# Reshaping a minibinder for a CBS domain-containing protein

Our target was a CBS domain-containing protein from Nitrososphaerota.

Target sequence: MAQIRDIMEKNVITIEHNKTALDAARLISEKDVSFLVIMKNDSPVGVLSESDFVKRLAANDKKASAVIISEIMSSKFRWVEPETELEDAIQKMLNNNIRRLVILDDGKLVGVITQTDLTGFLRDKLLVDKTIQNIQKN

Starting binder: DEISKAAEEIVEELEPTPESYLRLLYKLRKIRKKAEENGDEEDIEKTFKFIERALEIFEKRMKQ

Co-folded model of the target and the binder:
Amino acid sequence: MAQIRDIMEKNVITIEHNKTALDAARLISEKDVSFLVIMKNDSPVGVLSESDFVKRLAANDKKASAVIISEIMSSKFRWVEPETELEDAIQKMLNNNIRRLVILDDGKLVGVITQTDLTGFLRDKLLVDKTIQNIQKN
Amino acid sequence: DEISKAAEEIVEELEPTPESYLRLLYKLRKIRKKAEENGDEEDIEKTFKFIERALEIFEKRMKQ
């Protein structure tokens, strides 16, 4: 069975928890990502998404250069181990209405995966054998 | 036909959203696995046609 380690994005974009929201916004824009994993030294302590900026910065009319990331990040993030089977990760996303999972190996950040990544993977796998089966039957 | 009508029915209730897409794909994957475990060749072939049609309908709605 496919494990999350086989399909996860290993190049995780991170930023320290004590940087400003402005630093985070610039990094999101520069790297063209939809969220960051927030670190306190070697420990992942949260995630920061574009919606967090809307909800906790812009909606409160706060200046991004004056706000620290830990003030607006989501500290309750969902994670799985790299050995997690694909089906279990999908259920965790759907059952908890979450669009991204952080992958931790014994507490260490090793990857991320999004709902879009899983959708693409499942779509690609769902019909692969049809082409092979048609060739073999002919 | 019956396969197309069944595919339309399973997709009809879904909003064309990324979350619904993942739910549909996951459900279709389970249907395929069940057919491969228990079905004969005809059942498997009908299942593939059903899956293909359901994806075609839903993905068209996603593009609109």
């Amino acid at each position: 069975m496919a494990q999350i380690r086989d399909i996860m994005e290993k190049n995780v974009i991170t930023i320290e928890h004590n940087k400003t929201a402005l630093d985070a916004a610039r990094l999101i824009s520069e790297k063209d990502v939809s969220f960051l994993v927030i670190m306190k030294n070697d420990s992942p302590v949260g995630v920061l998404s574009e919606s967090d900026f809307v909800k906790r910065l812009a909606a409160n009319d706060k200046k991004a250069s004056a706000v620290i990331i830990s003030e607006i990040m989501s500290s309750k993030f969902r994670w799985v181990e790299p050995e997690t089977e694909l089906e279990d990760a999908i259920q965790k996303m759907l059952n908890n209405n979450i669009r991204r999972l952080v992958i931790l190996d014994d507490g260490k950040l090793v990857g991320v995966i999004t709902q879009t990544d899983l959708t693409g993977f499942l779509r690609d796998k769902l019909l692969v054998d049809k082409t092979i089966q048609n060739i073999q039957k002919n | 036909d019956e396969i197309s009508k069944a595919a339309e029915e399973i997709v009809e209730e879904l909003e064309p959203t990324p979350e619904s897409y993942l739910r549909l794909l996951y459900k279709l994957r389970k249907i395929r696995k069940k057919a491969e475990e228990n079905g004969d060749e005809e059942d498997i072939e009908k299942t593939f046609k059903f899956i293909e049609r359901a994806l075609e309908i839903f993905e068209k709605r996603m593009k609109q």

Every structure and binding outcome here came from prediction, and nothing was measured.

## 1. Histidine in place of Phe48

We began on the binder's third helix, with histidine in place of Phe48, which lay against target Lys130. Predicted binding was essentially unchanged. The histidine only grazed Lys130, and binder Leu28 lost touch with target Leu126, so neither contact seemed essential.

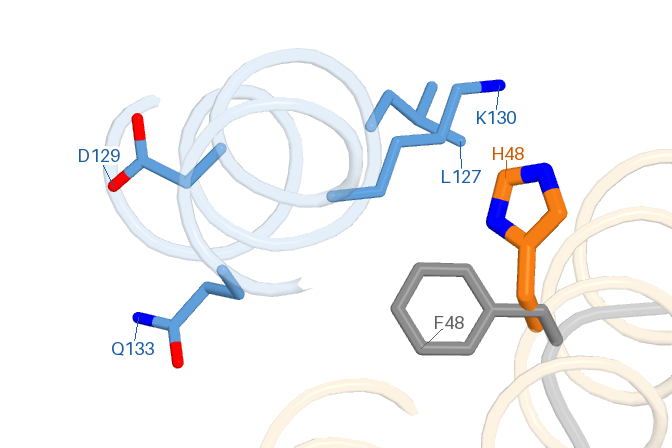
Histidine in place of Phe48 near target Leu127, Asp129, Lys130 and Gln133, with the old side chain gray, the new one orange and target residues blue. Dashes in these pictures mark polar contacts in a single prediction; the text follows the consensus of the predictions, so the two can differ.

## 2. Glycine in place of Phe48

What about removing that side chain altogether? Glycine in place of Phe48 was predicted to be harmless. It made no lasting target contact, and the Leu28 contact went again. Apparently the ring contributed little.

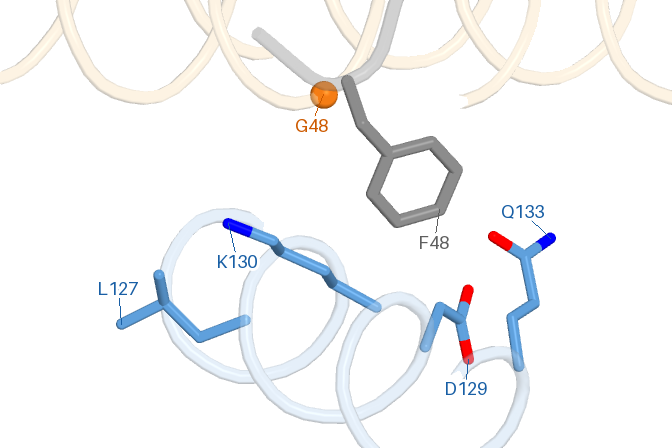
Glycine in place of Phe48, near target Leu127, Asp129, Lys130 and Gln133.

## 3. Serine in place of Glu59

Farther along that helix, binder Glu59 rested against target Arg123 and formed a salt bridge with it. Serine here was predicted to weaken binding greatly. No reliable complex emerged, plausibly because short, neutral serine could not replace the charge pairing.

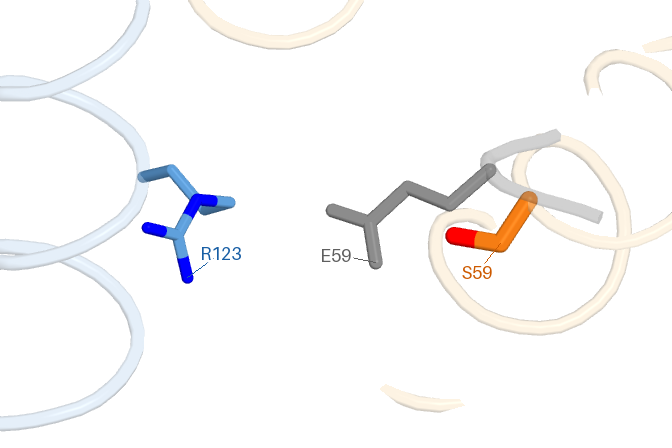
Serine in place of Glu59, beside target Arg123.

## 4. Phenylalanine in place of Leu55

Binder Leu55 also leaned on target Arg123. With phenylalanine in its place, predicted binding was far weaker. The binder's placement became uncertain, and we could only suspect that the rigid ring was too bulky.

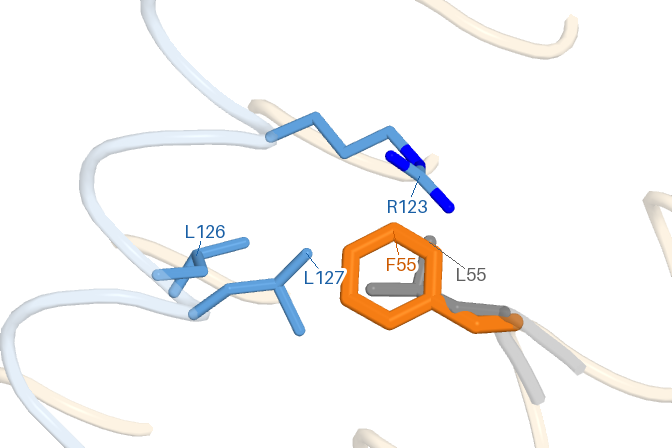
Phenylalanine in place of Leu55, near target Arg123, Leu126 and Leu127.

## 5. Methionine in place of Glu59

We returned to Arg123's salt-bridge partner, with methionine in place of Glu59. This was expected to reduce affinity sharply, and it gave no trustworthy binding arrangement. Methionine offered length without charge, pointing to the carboxylate as the important feature.

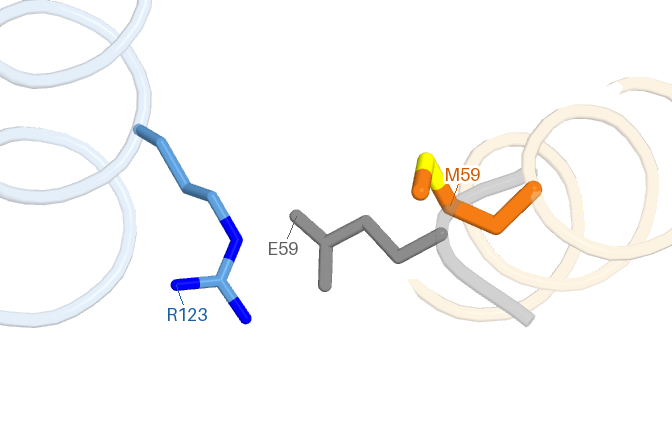
Methionine in place of Glu59, beside target Arg123.

## 6. Valine in place of Ile51

Binder Ile51 sat against target Leu126. Trimming it to valine left predicted binding about the same. Valine still reached Leu126, which probably explained the tolerance. Meanwhile, binder Phe48 picked up target Gln133, and Leu28 lost Leu126.

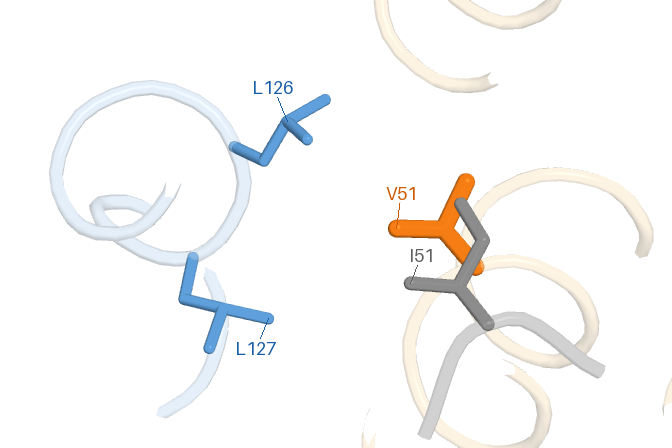
Valine in place of Ile51, near target Leu126 and Leu127.

## 7. Aspartate in place of Leu25

On the binder's second helix, Leu25 nestled among target Thr119, Leu122 and Arg123. With aspartate there, the candidate was expected to be a much weaker binder. It had no dependable docked structure. Despite the nearby arginine, burying a charge where leucine had been was probably costly.

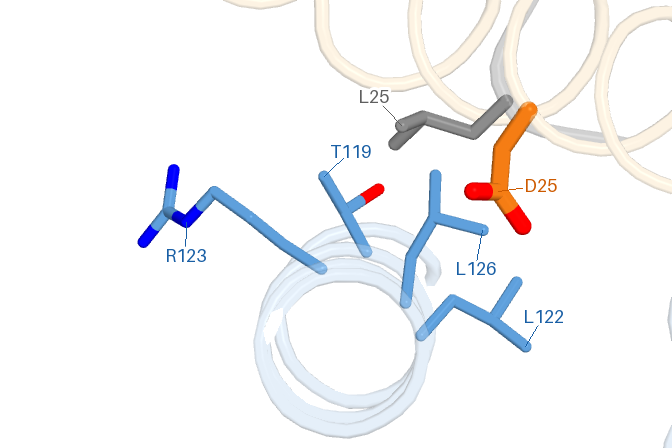
Aspartate in place of Leu25, among target Thr119, Leu122, Arg123 and Leu126.

## 8. Alanine in place of Lys30

Binder Lys30, on the same helix, just brushed target Gln91. Alanine in its place was predicted to be harmless. It had no persistent contact, suggesting that this position was peripheral.

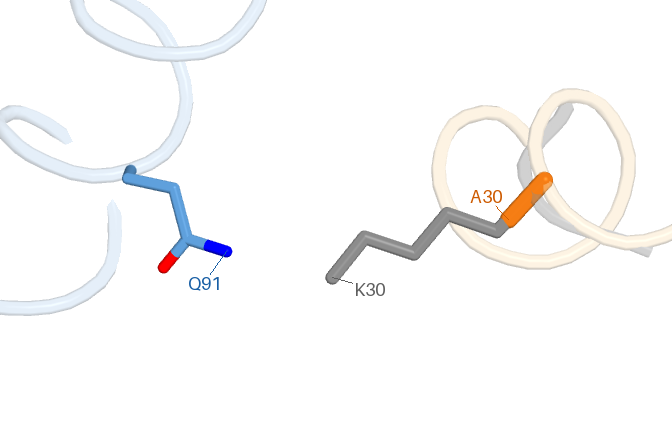
Alanine in place of Lys30, near target Gln91.

## 9. Mutations at Pro18, Leu22 and Leu25

This candidate had glutamine in place of Pro18, tryptophan in place of Leu22 and isoleucine in place of Leu25. Pro18 had grazed target Gln115, Leu22 had covered Ile90, Leu94, Gln115 and Leu118, and Leu25 had met Thr119, Leu122 and Arg123.

Predicted binding hardly moved. Glutamine touched the target only lightly, tryptophan added Thr119, and isoleucine traded Thr119 for Leu126. Binder Arg23 lost its hydrogen bond to the backbone of target Leu94, so gains and losses may have cancelled. The starting binder remained the working design.

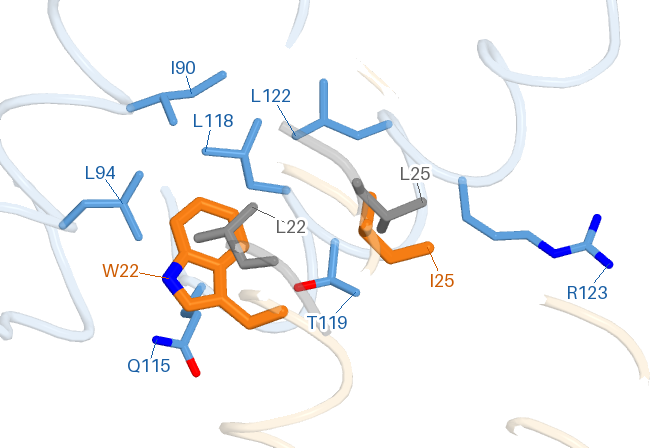
Tryptophan in place of Leu22 and isoleucine in place of Leu25, with target Ile90, Leu94, Gln115, Leu118, Thr119, Leu122 and Arg123.

## 10. Threonine in place of Asp40

Asp40 sat in a binder loop, with no regular target contact. Threonine in its place was predicted to strengthen binding, and this became the working design. Threonine also stayed clear of the target, and Arg23 lost its hydrogen bond to Leu94. The contacts did not explain the gain.

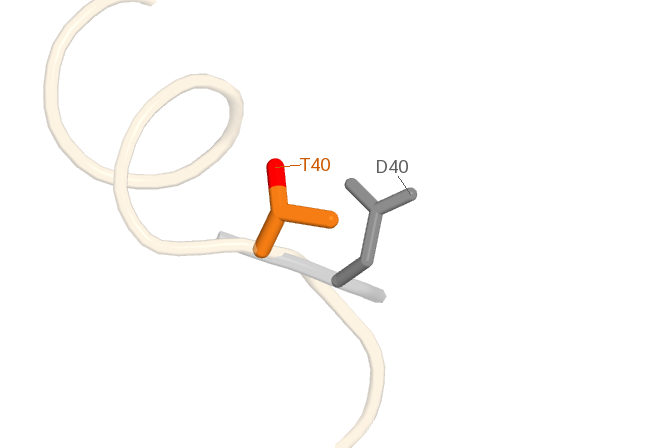
Threonine in place of Asp40, with no target residue close enough to draw.

## 11. Mutations at Leu25, Glu41 and Phe48

Next came tyrosine in place of Leu25, phenylalanine in place of Glu41 and tryptophan in place of Phe48. In the working design, Leu25 held its usual site, Glu41 had no stable partner, and Phe48 rested on target Leu127.

Together, the mutations were expected to reduce affinity. Tryptophan spread across Leu127, Asp129, Lys130 and Gln133, and phenylalanine skimmed Gln133. Tyrosine met Leu122 and Leu126 but gave up Thr119 and Arg123. The added bulk may have shifted the binder, though no single mutation could be blamed.

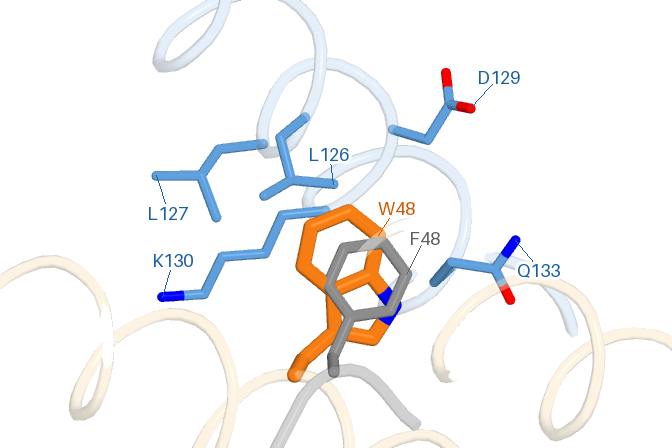
Tryptophan in place of Phe48, near target Leu126, Leu127, Asp129, Lys130 and Gln133.

## 12. Mutations at Leu25, Arg32 and Leu55

Here we had tyrosine in place of Leu25, histidine in place of Arg32 and phenylalanine in place of Leu55. Leu25 had sat by target Leu122, and Leu55 against Arg123 and Leu127. Arg32 had hydrogen-bonded to the backbone of Lys125 and Leu126 and formed a salt bridge with Asp129.

Predicted binding was much weaker. Tyrosine kept only Leu122, phenylalanine moved onto Leu126, and histidine merely skimmed Gln133. Losing the arginine's network probably hurt, but phenylalanine at 55 had already been predicted to be very harmful alone.

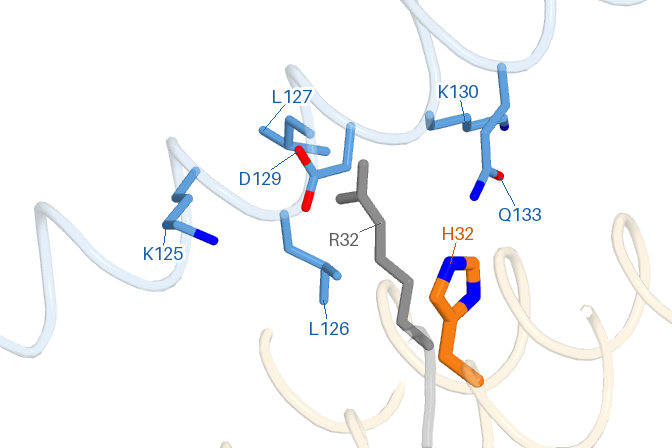
Histidine in place of Arg32, near target Lys125, Leu126, Leu127, Asp129, Lys130 and Gln133.

## 13. Mutations at Phe48, Glu52 and Glu59

This candidate carried methionine in place of Phe48, aspartate in place of Glu52 and alanine in place of Glu59. The first two old residues had touched target Leu127, Glu52 only faintly, while Glu59 had paired with Arg123.

The set was predicted to be very harmful, and no credible complex formed. Given the earlier mutations at 59, the missing salt bridge was the leading suspect.

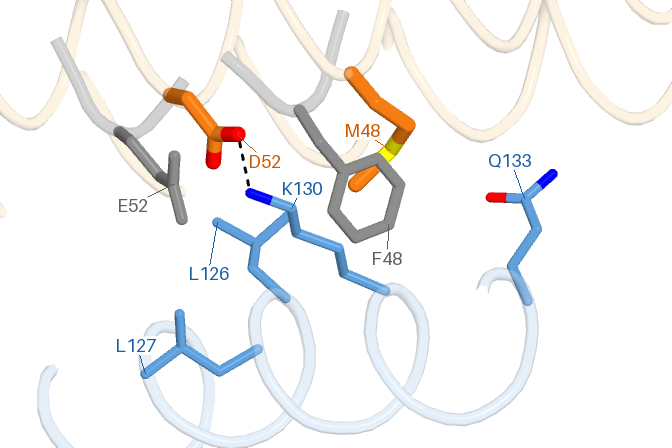
Methionine in place of Phe48 and aspartate in place of Glu52, near target Leu126, Leu127, Lys130 and Gln133.

## 14. Mutations at Tyr26, Phe48 and Leu55

Now consider phenylalanine in place of Tyr26, leucine in place of Phe48 and methionine in place of Leu55. Tyr26 had lain against target Glu87, Ile90 and Gln91, hydrogen-bonding to the last. Phe48 had touched Leu127, and Leu55 both Arg123 and Leu127.

Expected affinity stayed about level. Phenylalanine kept Glu87 and Ile90, suggesting that the hydrogen bond was dispensable. Leucine shifted to Gln133, and flexible methionine added Leu126.

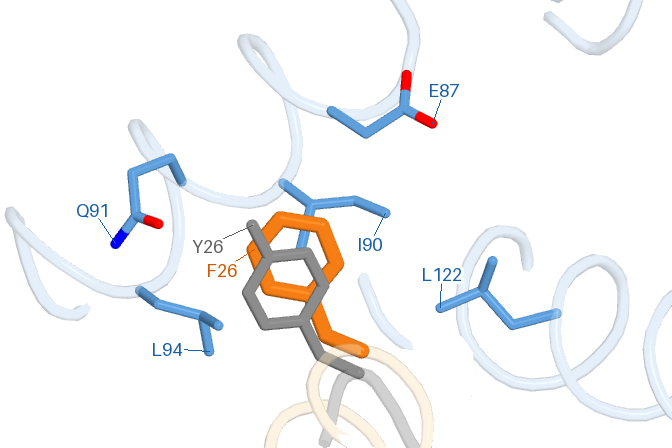
Phenylalanine in place of Tyr26, near target Glu87, Ile90, Gln91, Leu94 and Leu122.

## 15. Isoleucine in place of Leu55

We then saw isoleucine in place of Leu55, the residue against target Arg123 and Leu127. It was expected to enhance affinity and joined Thr40 in the working design.

Isoleucine exchanged Arg123 for Leu126 while keeping Leu127. Binder Leu25 also reached Leu126 as Leu28 let go, and Arg23 regained its hydrogen bond. Similar shifts had accompanied methionine without a predicted gain, so the compact, branched shape may simply have fitted better.

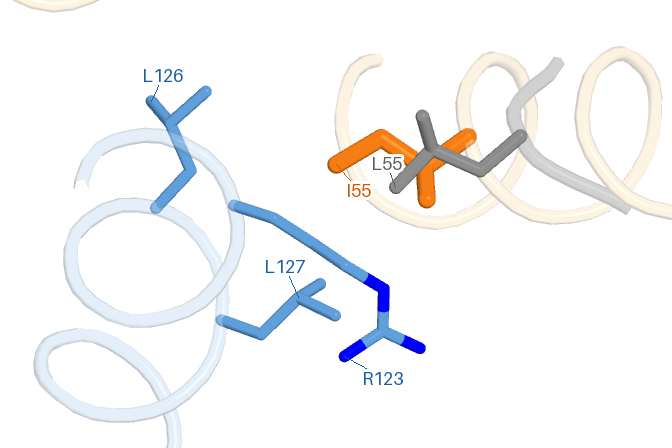
Isoleucine in place of Leu55, near target Arg123, Leu126 and Leu127.

## 16. Mutations at Tyr26, Glu45 and Phe48

This candidate combined phenylalanine in place of Tyr26, leucine in place of Glu45 and histidine in place of Phe48. Tyr26 had contacted target Glu87, Ile90 and Gln91, Glu45 had lacked a consistent partner, and Phe48 now lay against Lys130 and Gln133.

Predicted binding was stronger, and all three were carried forward. Phenylalanine again dropped Gln91, leucine reached Ile132 and Ile135, and histidine settled against Leu127 and Ile132. The new nonpolar contacts offered a plausible reason, although no mutation was isolated in this background.

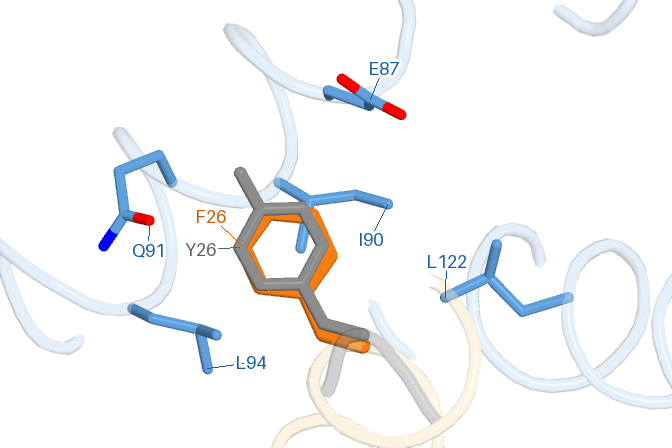
Phenylalanine in place of Tyr26, with target Glu87, Ile90, Gln91, Leu94 and Leu122.

## What the predictions favored

That candidate was the best overall, carrying Phe26, Thr40, Leu45, His48 and Ile55. It had a confidently modelled interface and was expected to be a far stronger binder than the starting design.

Final binder: DEISKAAEEIVEELEPTPESYLRLLFKLRKIRKKAEENGTEEDILKTHKFIERAIEIFEKRMKQ

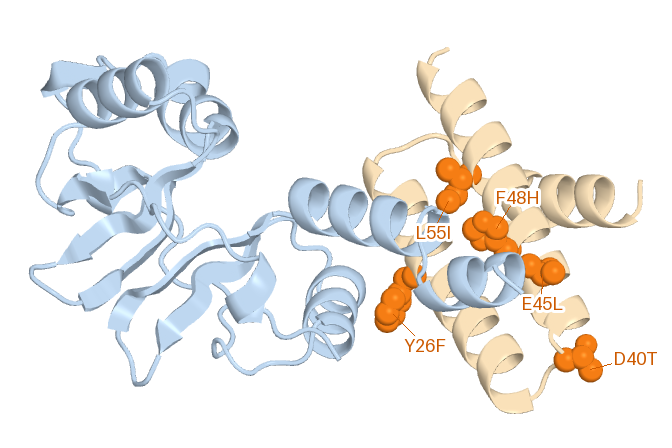
The whole final complex, with the target pale blue, the binder pale orange and side chains that differ from the start as orange spheres.

So what did this target want? The predictions favored nonpolar side chains at binder positions 22, 25 and 26, covering the surface around target Ile90, Leu94, Leu118 and Leu122. On the third helix, they favored modest aliphatic residues at 51 and 55, especially isoleucine at 55, against Leu126 and Leu127. Leucine at 45 possibly helped by reaching Ile132 and Ile135. Threonine at 40 was favored for unclear reasons, while position 48 was forgiving.

Among the charge pairs, binder Glu59 with target Arg123 had the clearest support. Binder Arg32 with target Asp129 also looked worth keeping, while binder Arg29 and Lys33, both paired with target Glu87, went untested. The predictions argued against a neutral residue at 59, phenylalanine at 55, and aspartate, or probably tyrosine, at 25.